Substitutions in a minibinder directed at a DUF669 domain-containing protein

The target was a DUF669 domain-containing protein, represented by the sequence: MSYELIPHKTIAKVTMTIKKGNHITKEWPDGWATQSKSGTSIYLACEFVILSGEYENRKIWSNIGLHSDNSEKYGEIGRSMIKAILNSARGLHSKDKSLEAEKQRQIKSFADLDNLQVVAEITIKTSGDQPRNEIKTIITPDHAKYSEYMDERSGKFPINYGVAGSQQQSSELTSDEVPF

The starting minibinder had the sequence: MKEKLIKIFGLKSEEELEEFLKKNDKQGLLEVKDPKKADEVAKVLFEAGAFFASFKDPDGTVYIMVLFDN

Here is the predicted structure of the unmutated complex.
């Protein structure tokens, strides 16, 4: 068990980075994708770092599914998350269908997702061997407090709960399982 | 949007489109070997407000990641 889990449903601004996965094929040519050990799934192995507040510098590993041989939902959830990441990072309301918004939702490579800053909801997953933090929801301008969290350098709360968090979750996620 | 895709691929019905999309699914990506048709597909997706991204192979084949709303 981790020493200190971030409380369930904590919202924070995070930087997302993608670990290059060395899975290079005609379909996934840029080397950003990771193939699972069993070969049945393909995902982006992501690290999210909290940028401010009580849990500043805490790291959370969560995968974004691209494909699974065993489920169509795995990739659908991942594509929805990528769309939410772009909306969050670029200030796009999910219902904004303007030409400018659609242009900003385009990527040419998964490199365009690397180092994006987004607002995320951090949760506790209890279904594995040990409870761990994960990212399942990206907060977009649809959320009433999105701007508050996104502008957090100007609105940082002074919270002192003892040791401020540079603690890390101890492992990256590698998963063949559909999270659903 | 489905009518425009049917025309781009020279198909006759929505049923044929669904079978075409299934047949040309490569690991959750739509494979389009003709880059001119891939550009036409991208325009249709863009105009429909669909989320998509395109990855071009060196031989000109395009792989399109699409989130289809139902």
């Amino acid at each position: 068990m981790s020493y200190e889990l971030i409380p369930h449903k904590t919202i924070a601004k995070v930087t997302m980075t993608i670990k290059k996965g060395n899975h290079i094929t005609k379909e996934w040519p840029d080397g950003w994708a990771t193939q699972s050990k069993s070969g049945t799934s393909i995902y982006l192995a992501c690290e999210f770092v909290i940028l401010s507040g009580e849990y500043e510098n805490r790291k959370i590993w969560s995968n974004i599914g691209l494909h699974s041989d065993n489920s169509e939902k795995y990739g659908e959830i991942g594509r929805s998350m990528i769309k939410a990441i772009l909306n969050s990072a670029r200030g796009l309301h999910s219902k904004d269908k303007s030409l400018e918004a659609e242009k900003q939702r385009q990527i040419k490579s998964f490199a365009d997702l690397d180092n994006l800053q987004v607002v995320a909801e951090i949760t506790i997953k209890t279904s594995g061997d040990q409870p761990r933090n994960e990212i399942k929801t990206i907060i977009t301008p649809d959320h009433a407090k999105y701007s508050e969290y996104m502008d957090e350098r100007s609105g940082k709360f002074p919270i002192n709960y003892g040791v401020a968090g540079s603690q890390q979750q101890s492992s990256e996620l590698t998963s063949d399982e559909v999270p659903f | 949007m489905k009518e425009k895709l049917i025309k781009i691929f020279g198909l006759k019905s929505e049923e044929e489109l669904e079978e075409f999309l299934k047949k040309n699914d490569k690991q959750g990506l739509l494979e389009v070997k003709d880059p001119k048709k891939a550009d036409e597909v991208a325009k249709v997706l863009f105009e429909a407000g669909a989320f998509f991204a395109s990855f071009k192979d060196p031989d000109g084949t395009v792989y399109i990641m699409v989130l289809f709303d139902n």

All structures and outcomes described here were computed, and none was tested experimentally.

The first variant changed binder Gln27 to Leu, Leu29 to Lys and Phe46 to Glu: a far worse predicted binder than the start, which remained the parent sequence. Originally, Gln27 hydrogen-bonded to target Trp28 and, through its backbone, to His67. Leu29 lay against target Glu27 and Trp28, and Phe46, in the third helix, against target Leu99, Glu102 and Lys103. The variant could not be placed reliably, so its own contacts were unknown.

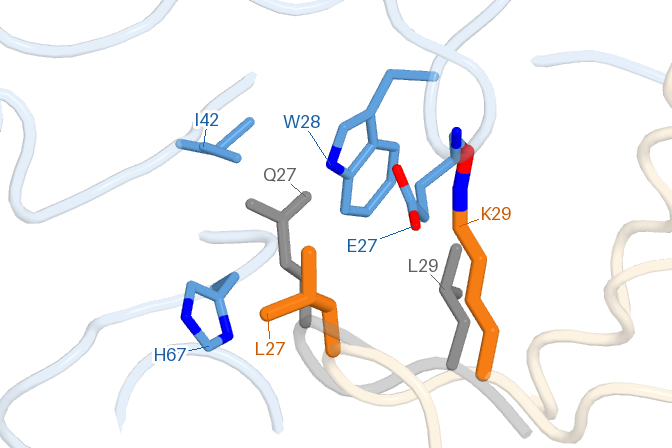
Gln27 to Leu and Leu29 to Lys, with old side chains in gray, new ones in orange, and target Glu27, Trp28, Ile42 and His67 in blue. Each close-up shows one of several predicted models, with close polar atoms joined by dashes; only those that persist from model to model count as bonds in the text.

With Phe46 to Tyr and Phe55 to Ser, predicted binding deteriorated relative to the parent sequence. Phe55, on the binder's second strand, had rested against target Pro29 and Phe110. Serine offers little to such nonpolar partners, a plausible cost, although no dependable complex was obtained.

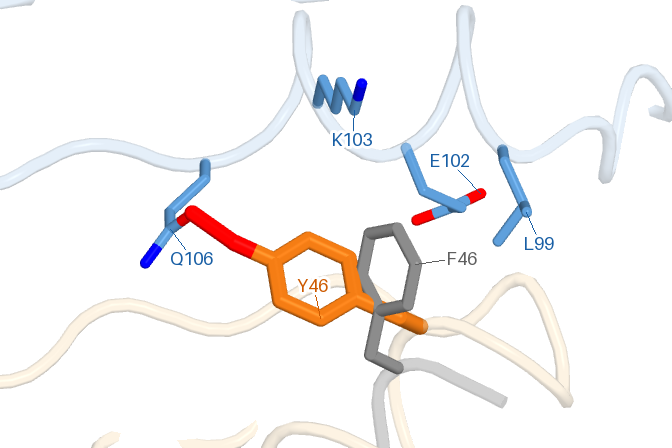
Phe46 to Tyr, with target Leu99, Glu102, Lys103 and Gln106.

Grafting Leu29 to Lys, Tyr63 to Ser and Val66 to Tyr onto the parent sequence greatly loosened its predicted grip. On the third strand, Tyr63 had contacted target Lys26 and Glu27, and the Val66 backbone had bonded to target Arg79. The new binding geometry was too uncertain to explain the loss.

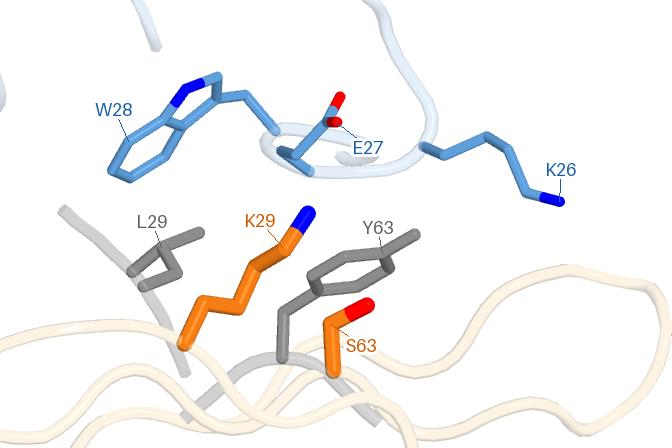
Leu29 to Lys and Tyr63 to Ser, superimposed on the earlier pose, with target Lys26, Glu27 and Trp28.

Gln27 to Thr with Tyr63 to Trp gave a much poorer predicted binder. Both positions had faced the target loop spanning Lys26 to Trp28. The shorter threonine may have been unable to reproduce glutamine's contacts, but the variant's position on the target was unresolved.

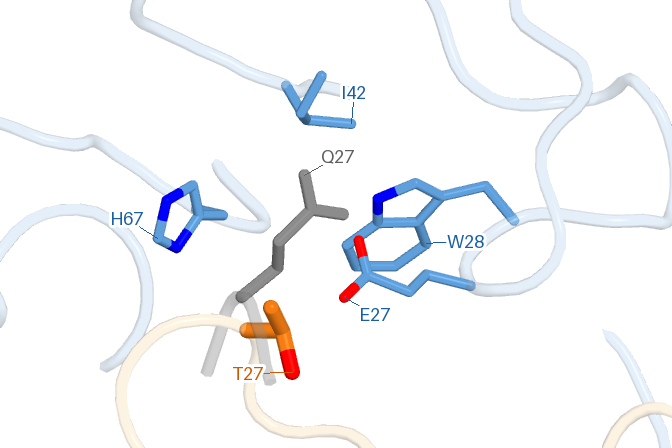
Gln27 to Thr, with target Glu27, Trp28, Ile42 and His67.

For Asp57 to His and Tyr63 to Lys, predicted binding improved greatly. Asp57, on the second strand, had simply touched target Lys26, whereas histidine hydrogen-bonded to that residue's backbone and lay against target Glu27 and Pro29. Lys63 formed a salt bridge with target Glu27, although binder Asp59 lost its bridge to target Lys26. Removing an acid and adding a base near that glutamate may have helped, but the two effects were not separated. This variant became the parent sequence.

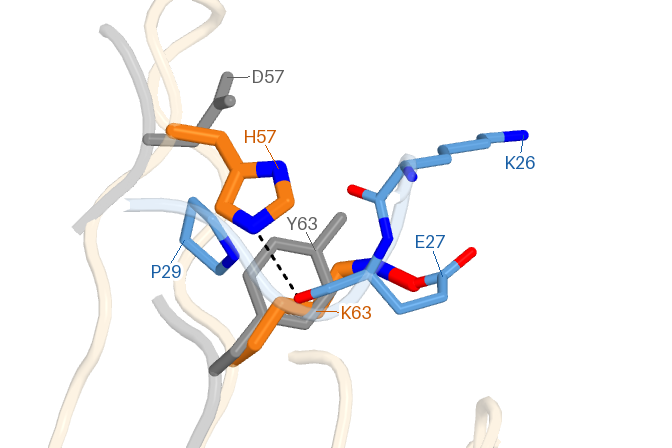
Asp57 to His and Tyr63 to Lys, with target Lys26, Glu27 and Pro29.

Introducing Gly28 to Arg, Gly49 to Arg and Lys63 to Tyr into the new parent sequence sharply weakened its modelled hold. Both loop glycines had only grazed the target. Arg28 paired with target Glu72 but approached the like charge of Arg79, while Arg49 bonded to the backbone of target Lys97. Tyr63 exchanged the salt bridge for contact with target Lys26 and Glu27. Repulsion or lost glycine flexibility may have outweighed the added bonds.

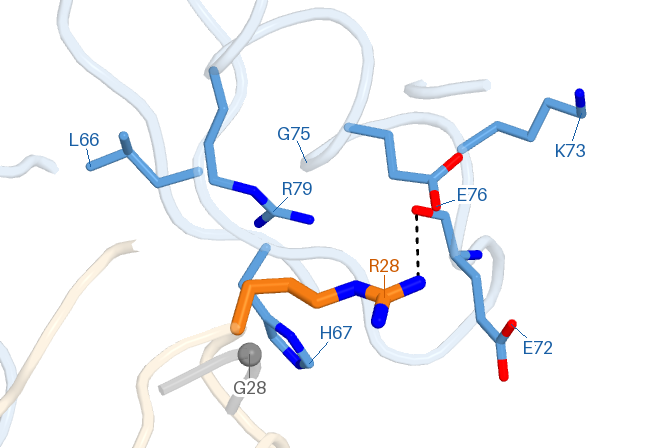
Gly28 to Arg, with target residues including His67, Glu72 and Arg79.

The next variant combined Leu29 to Met, Phe55 to Lys and Lys63 to His: a far worse binder in the prediction. The binder shifted, with Met29 retaining leucine's partners and His63 touching target Lys26 instead of pairing with Glu27. Lys55 still reached target Pro29 but no longer Phe110, suggesting that a charged chain was a poor replacement for the ring.

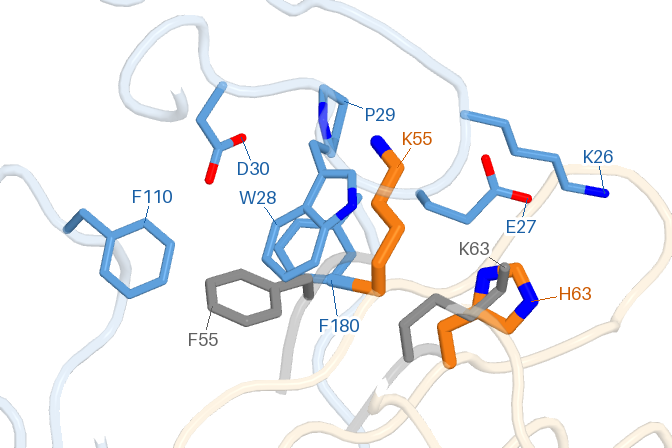
Phe55 to Lys and Lys63 to His, with target residues including Lys26, Glu27, Pro29 and Phe110.

With Gly49 to Pro and Phe51 to Arg, computed binding deteriorated severely. Phe51 had extended from a binder loop to target Ile82, Lys83, Leu86 and Arg105. Arginine would probably suit neither the hydrophobic nor the positive residues there, and proline could have strained the loop, though neither idea could be checked against a reliable complex.

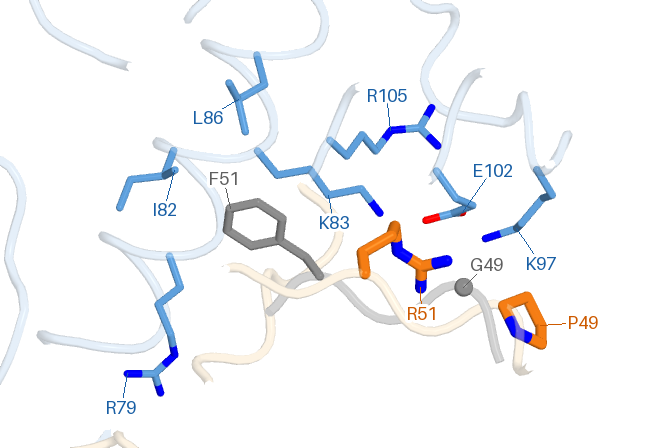
Phe51 to Arg and Gly49 to Pro, with target residues including Ile82, Lys83, Leu86 and Arg105.

Grafting Gly49 to Ser, Phe51 to Met and His57 to Asp onto the parent sequence greatly loosened its expected grip. The substitutions removed both the ring beside target Leu86 and the histidine that had bonded to the backbone of target Lys26. The resulting arrangement was uncertain, leaving the cause open.

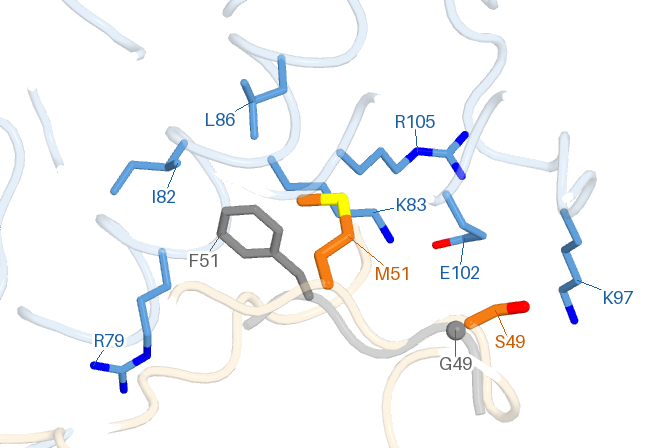
Phe51 to Met and Gly49 to Ser, with target residues including Ile82, Leu86, Lys97 and Glu102.

Gly49 to Gln with Phe55 to Leu produced a much worse predicted binder. Gln49 scarcely reached target Lys97, and Leu55 kept contact with target Phe110 while losing Pro29. Leucine may have been too small to span both partners, although replacing the glycine could also have contributed.

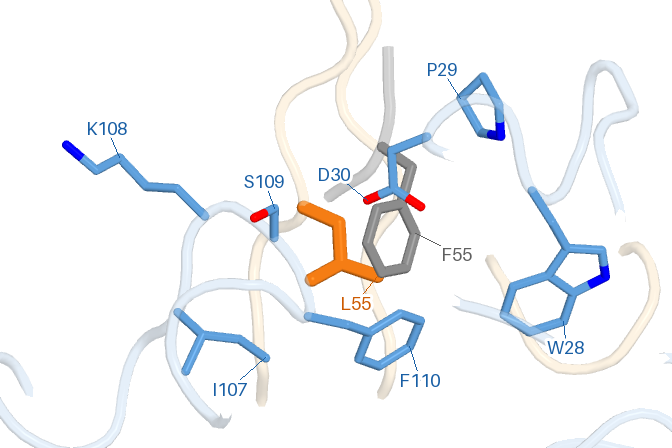
Phe55 to Leu, with target residues including Trp28, Pro29 and Phe110.

For binder Lys26 to Gln, Gln27 to Asn and Phe46 to Gln, predicted binding fell steeply. In the parent sequence, binder Lys26 touched target Glu27, and Gln27 fitted among target Glu27, Ile42 and His67. Asparagine keeps the amide on a shorter chain, so reach may have mattered, but the variant had no trustworthy placement.

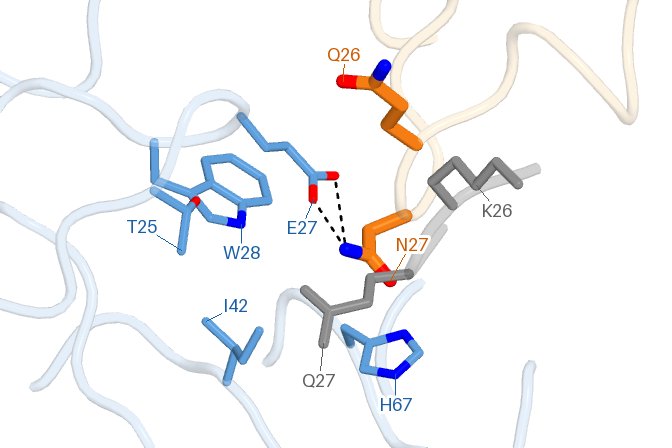
Binder Gln27 to Asn and Lys26 to Gln, with target Thr25, Glu27, Trp28, Ile42 and His67.

Introducing Gln27 to Asp and Met65 to Trp markedly weakened the modelled hold of the parent sequence. Asp27 hydrogen-bonded to target His67 and, through its backbone, to Arg79, but lost contact with Glu27 and Ile42. On the third strand, Trp65 kept methionine's contacts with target Arg79 and Phe110, gave up Trp28, and reached Leu66, Ile82 and Ile107. Binder Phe51 meanwhile lost target Ile82, so the larger ring may have competed for space already in use.

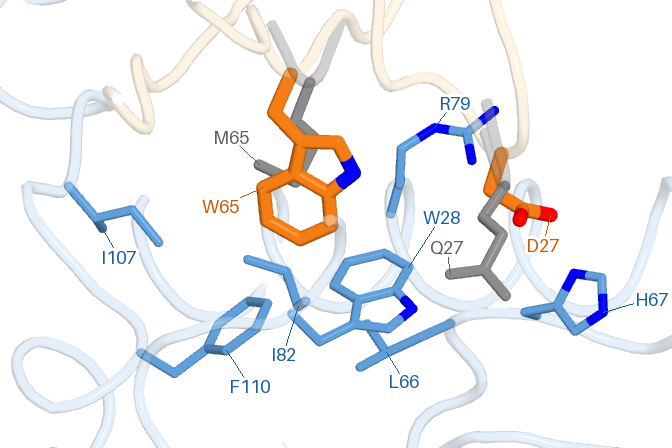
Gln27 to Asp and Met65 to Trp, with the old binder superimposed on the new pose near target Trp28, His67, Arg79, Ile82 and Phe110.

Another variant carried Phe46 to Val, Phe52 to Tyr and Leu67 to Ile: a far poorer predicted binder. Val46 retained only target Glu102 among its former partners. Tyr52 hydrogen-bonded to target Gln106, which phenylalanine had merely brushed, and Ile67 stayed beside target Arg79 while exchanging Ser80 for Lys83. Binder Phe51 again lost target Ile82. These mixed changes did not single out a cause.

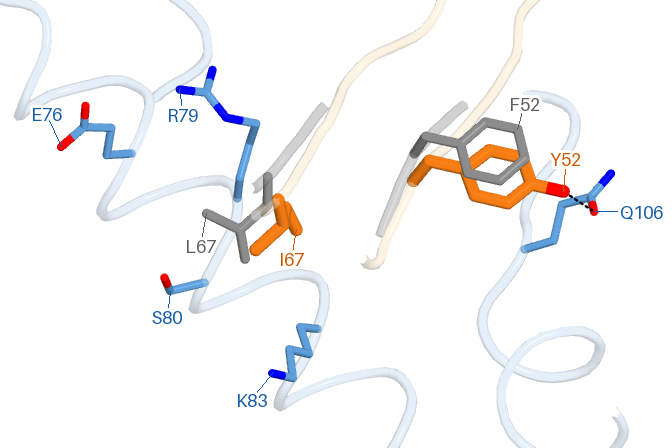
Leu67 to Ile and Phe52 to Tyr, with target Glu76, Arg79, Ser80, Lys83 and Gln106.

With Phe51 to Tyr, Phe55 to Asn and Lys63 to Tyr, computed binding deteriorated greatly. Tyr51 left the site around target Ile82 and Leu86 for Gln106, perhaps because its hydroxyl was poorly accommodated. Asn55 bonded to the backbone of target Glu27 and kept Pro29 but lost Phe110, while Tyr63 lay against target Lys26 and Glu27 without a salt bridge. The new polar contacts apparently did not make up for the lost hydrophobic ones.

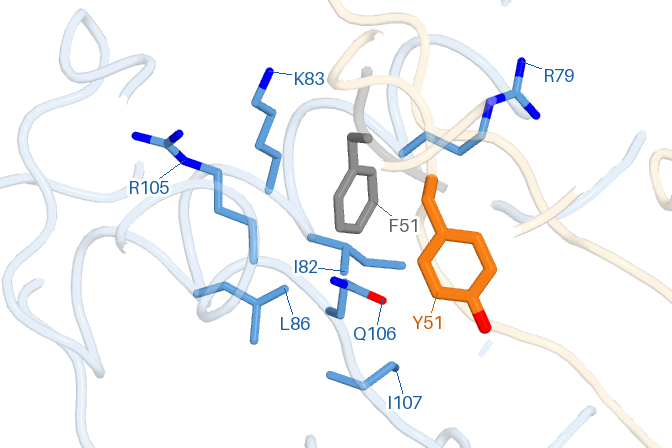
Phe51 to Tyr, with target residues including Ile82, Leu86, Arg105 and Gln106.

Grafting Gln27 to Lys, Leu29 to Tyr and Met65 to Trp onto the parent sequence severely loosened its predicted grip. All three original residues had contacted target Trp28, and larger replacements may have crowded it, although no credible arrangement emerged to show this.

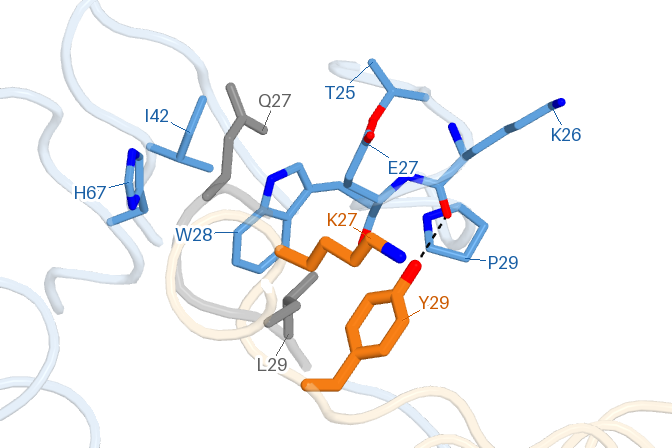
Gln27 to Lys and Leu29 to Tyr, with target residues including Glu27, Trp28, Ile42 and His67.

Phe46 to Ser, Lys63 to Tyr and Phe68 to Lys together gave a far better predicted binder. Ser46 replaced the ring's packing with hydrogen bonds to target Glu102 and Gln106, polar partners suited to a hydroxyl. Tyr63 gave up the salt bridge and rested against target Lys26 and Glu27. Whereas Phe68 had made no consistent contact, Lys68 formed a backbone-to-backbone hydrogen bond with target Ser80 and bonded to the backbone of target Val178 and Phe180. The binder shifted, and its Met1, Lys2 and Leu5 also met this C-terminal tail. Engaging the tail plausibly contributed, but no substitution could be credited alone. All three were retained.

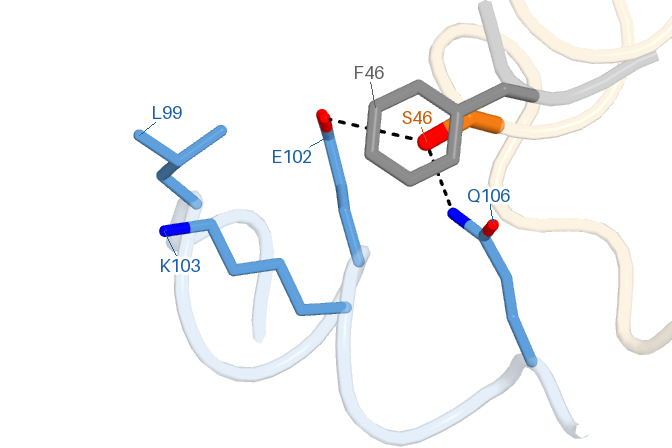
Phe46 to Ser, with target Leu99, Glu102, Lys103 and Gln106.

This last variant was the best overall, with a confidently modelled interface and far better predicted binding than the start. It differed from the start by Phe46 to Ser, Asp57 to His and Phe68 to Lys, position 63 having returned to tyrosine.

Its sequence was: MKEKLIKIFGLKSEEELEEFLKKNDKQGLLEVKDPKKADEVAKVLSEAGAFFASFKHPDGTVYIMVLKDN

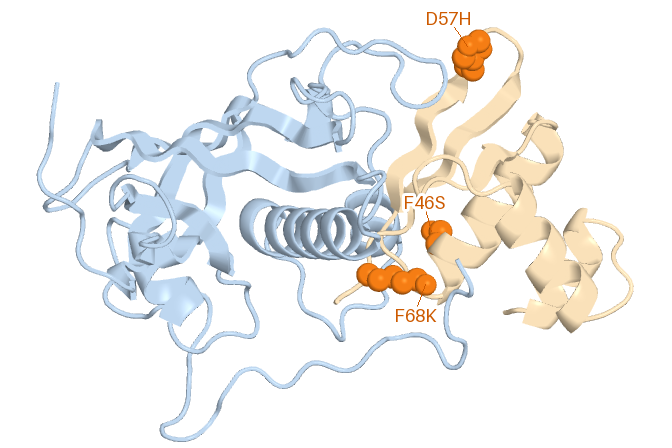
The final complex, with the target in pale blue, the binder in pale orange and side chains differing from the start as orange spheres.

Taken together, the predictions favored two phenylalanines on the binder: Phe51 against target Lys83, Leu86 and Arg105, and Phe55 spanning target Pro29 and Phe110. Around target Trp28, they favored a hydrogen-bonding glutamine at binder position 27 and moderately sized hydrophobic residues, Leu29 and Met65. The preferred polar residues were Ser46 beside target Glu102 and Gln106, His57 beside target Lys26, and Lys68 at the target's tail, whose Phe180 lay among binder Leu5, Leu21, Leu30, Leu45, Ile64 and Val66. Position 63 accommodated lysine or tyrosine, depending on the accompanying residues.

The predictions disfavored variants that replaced Phe51 or Phe55, even conservatively, altered Gln27 or Leu29, enlarged Met65 to tryptophan, or added side chains at Gly28 or Gly49. Because every variant combined substitutions, these preferences remained inferences, and added contacts alone were no assurance of stronger predicted binding.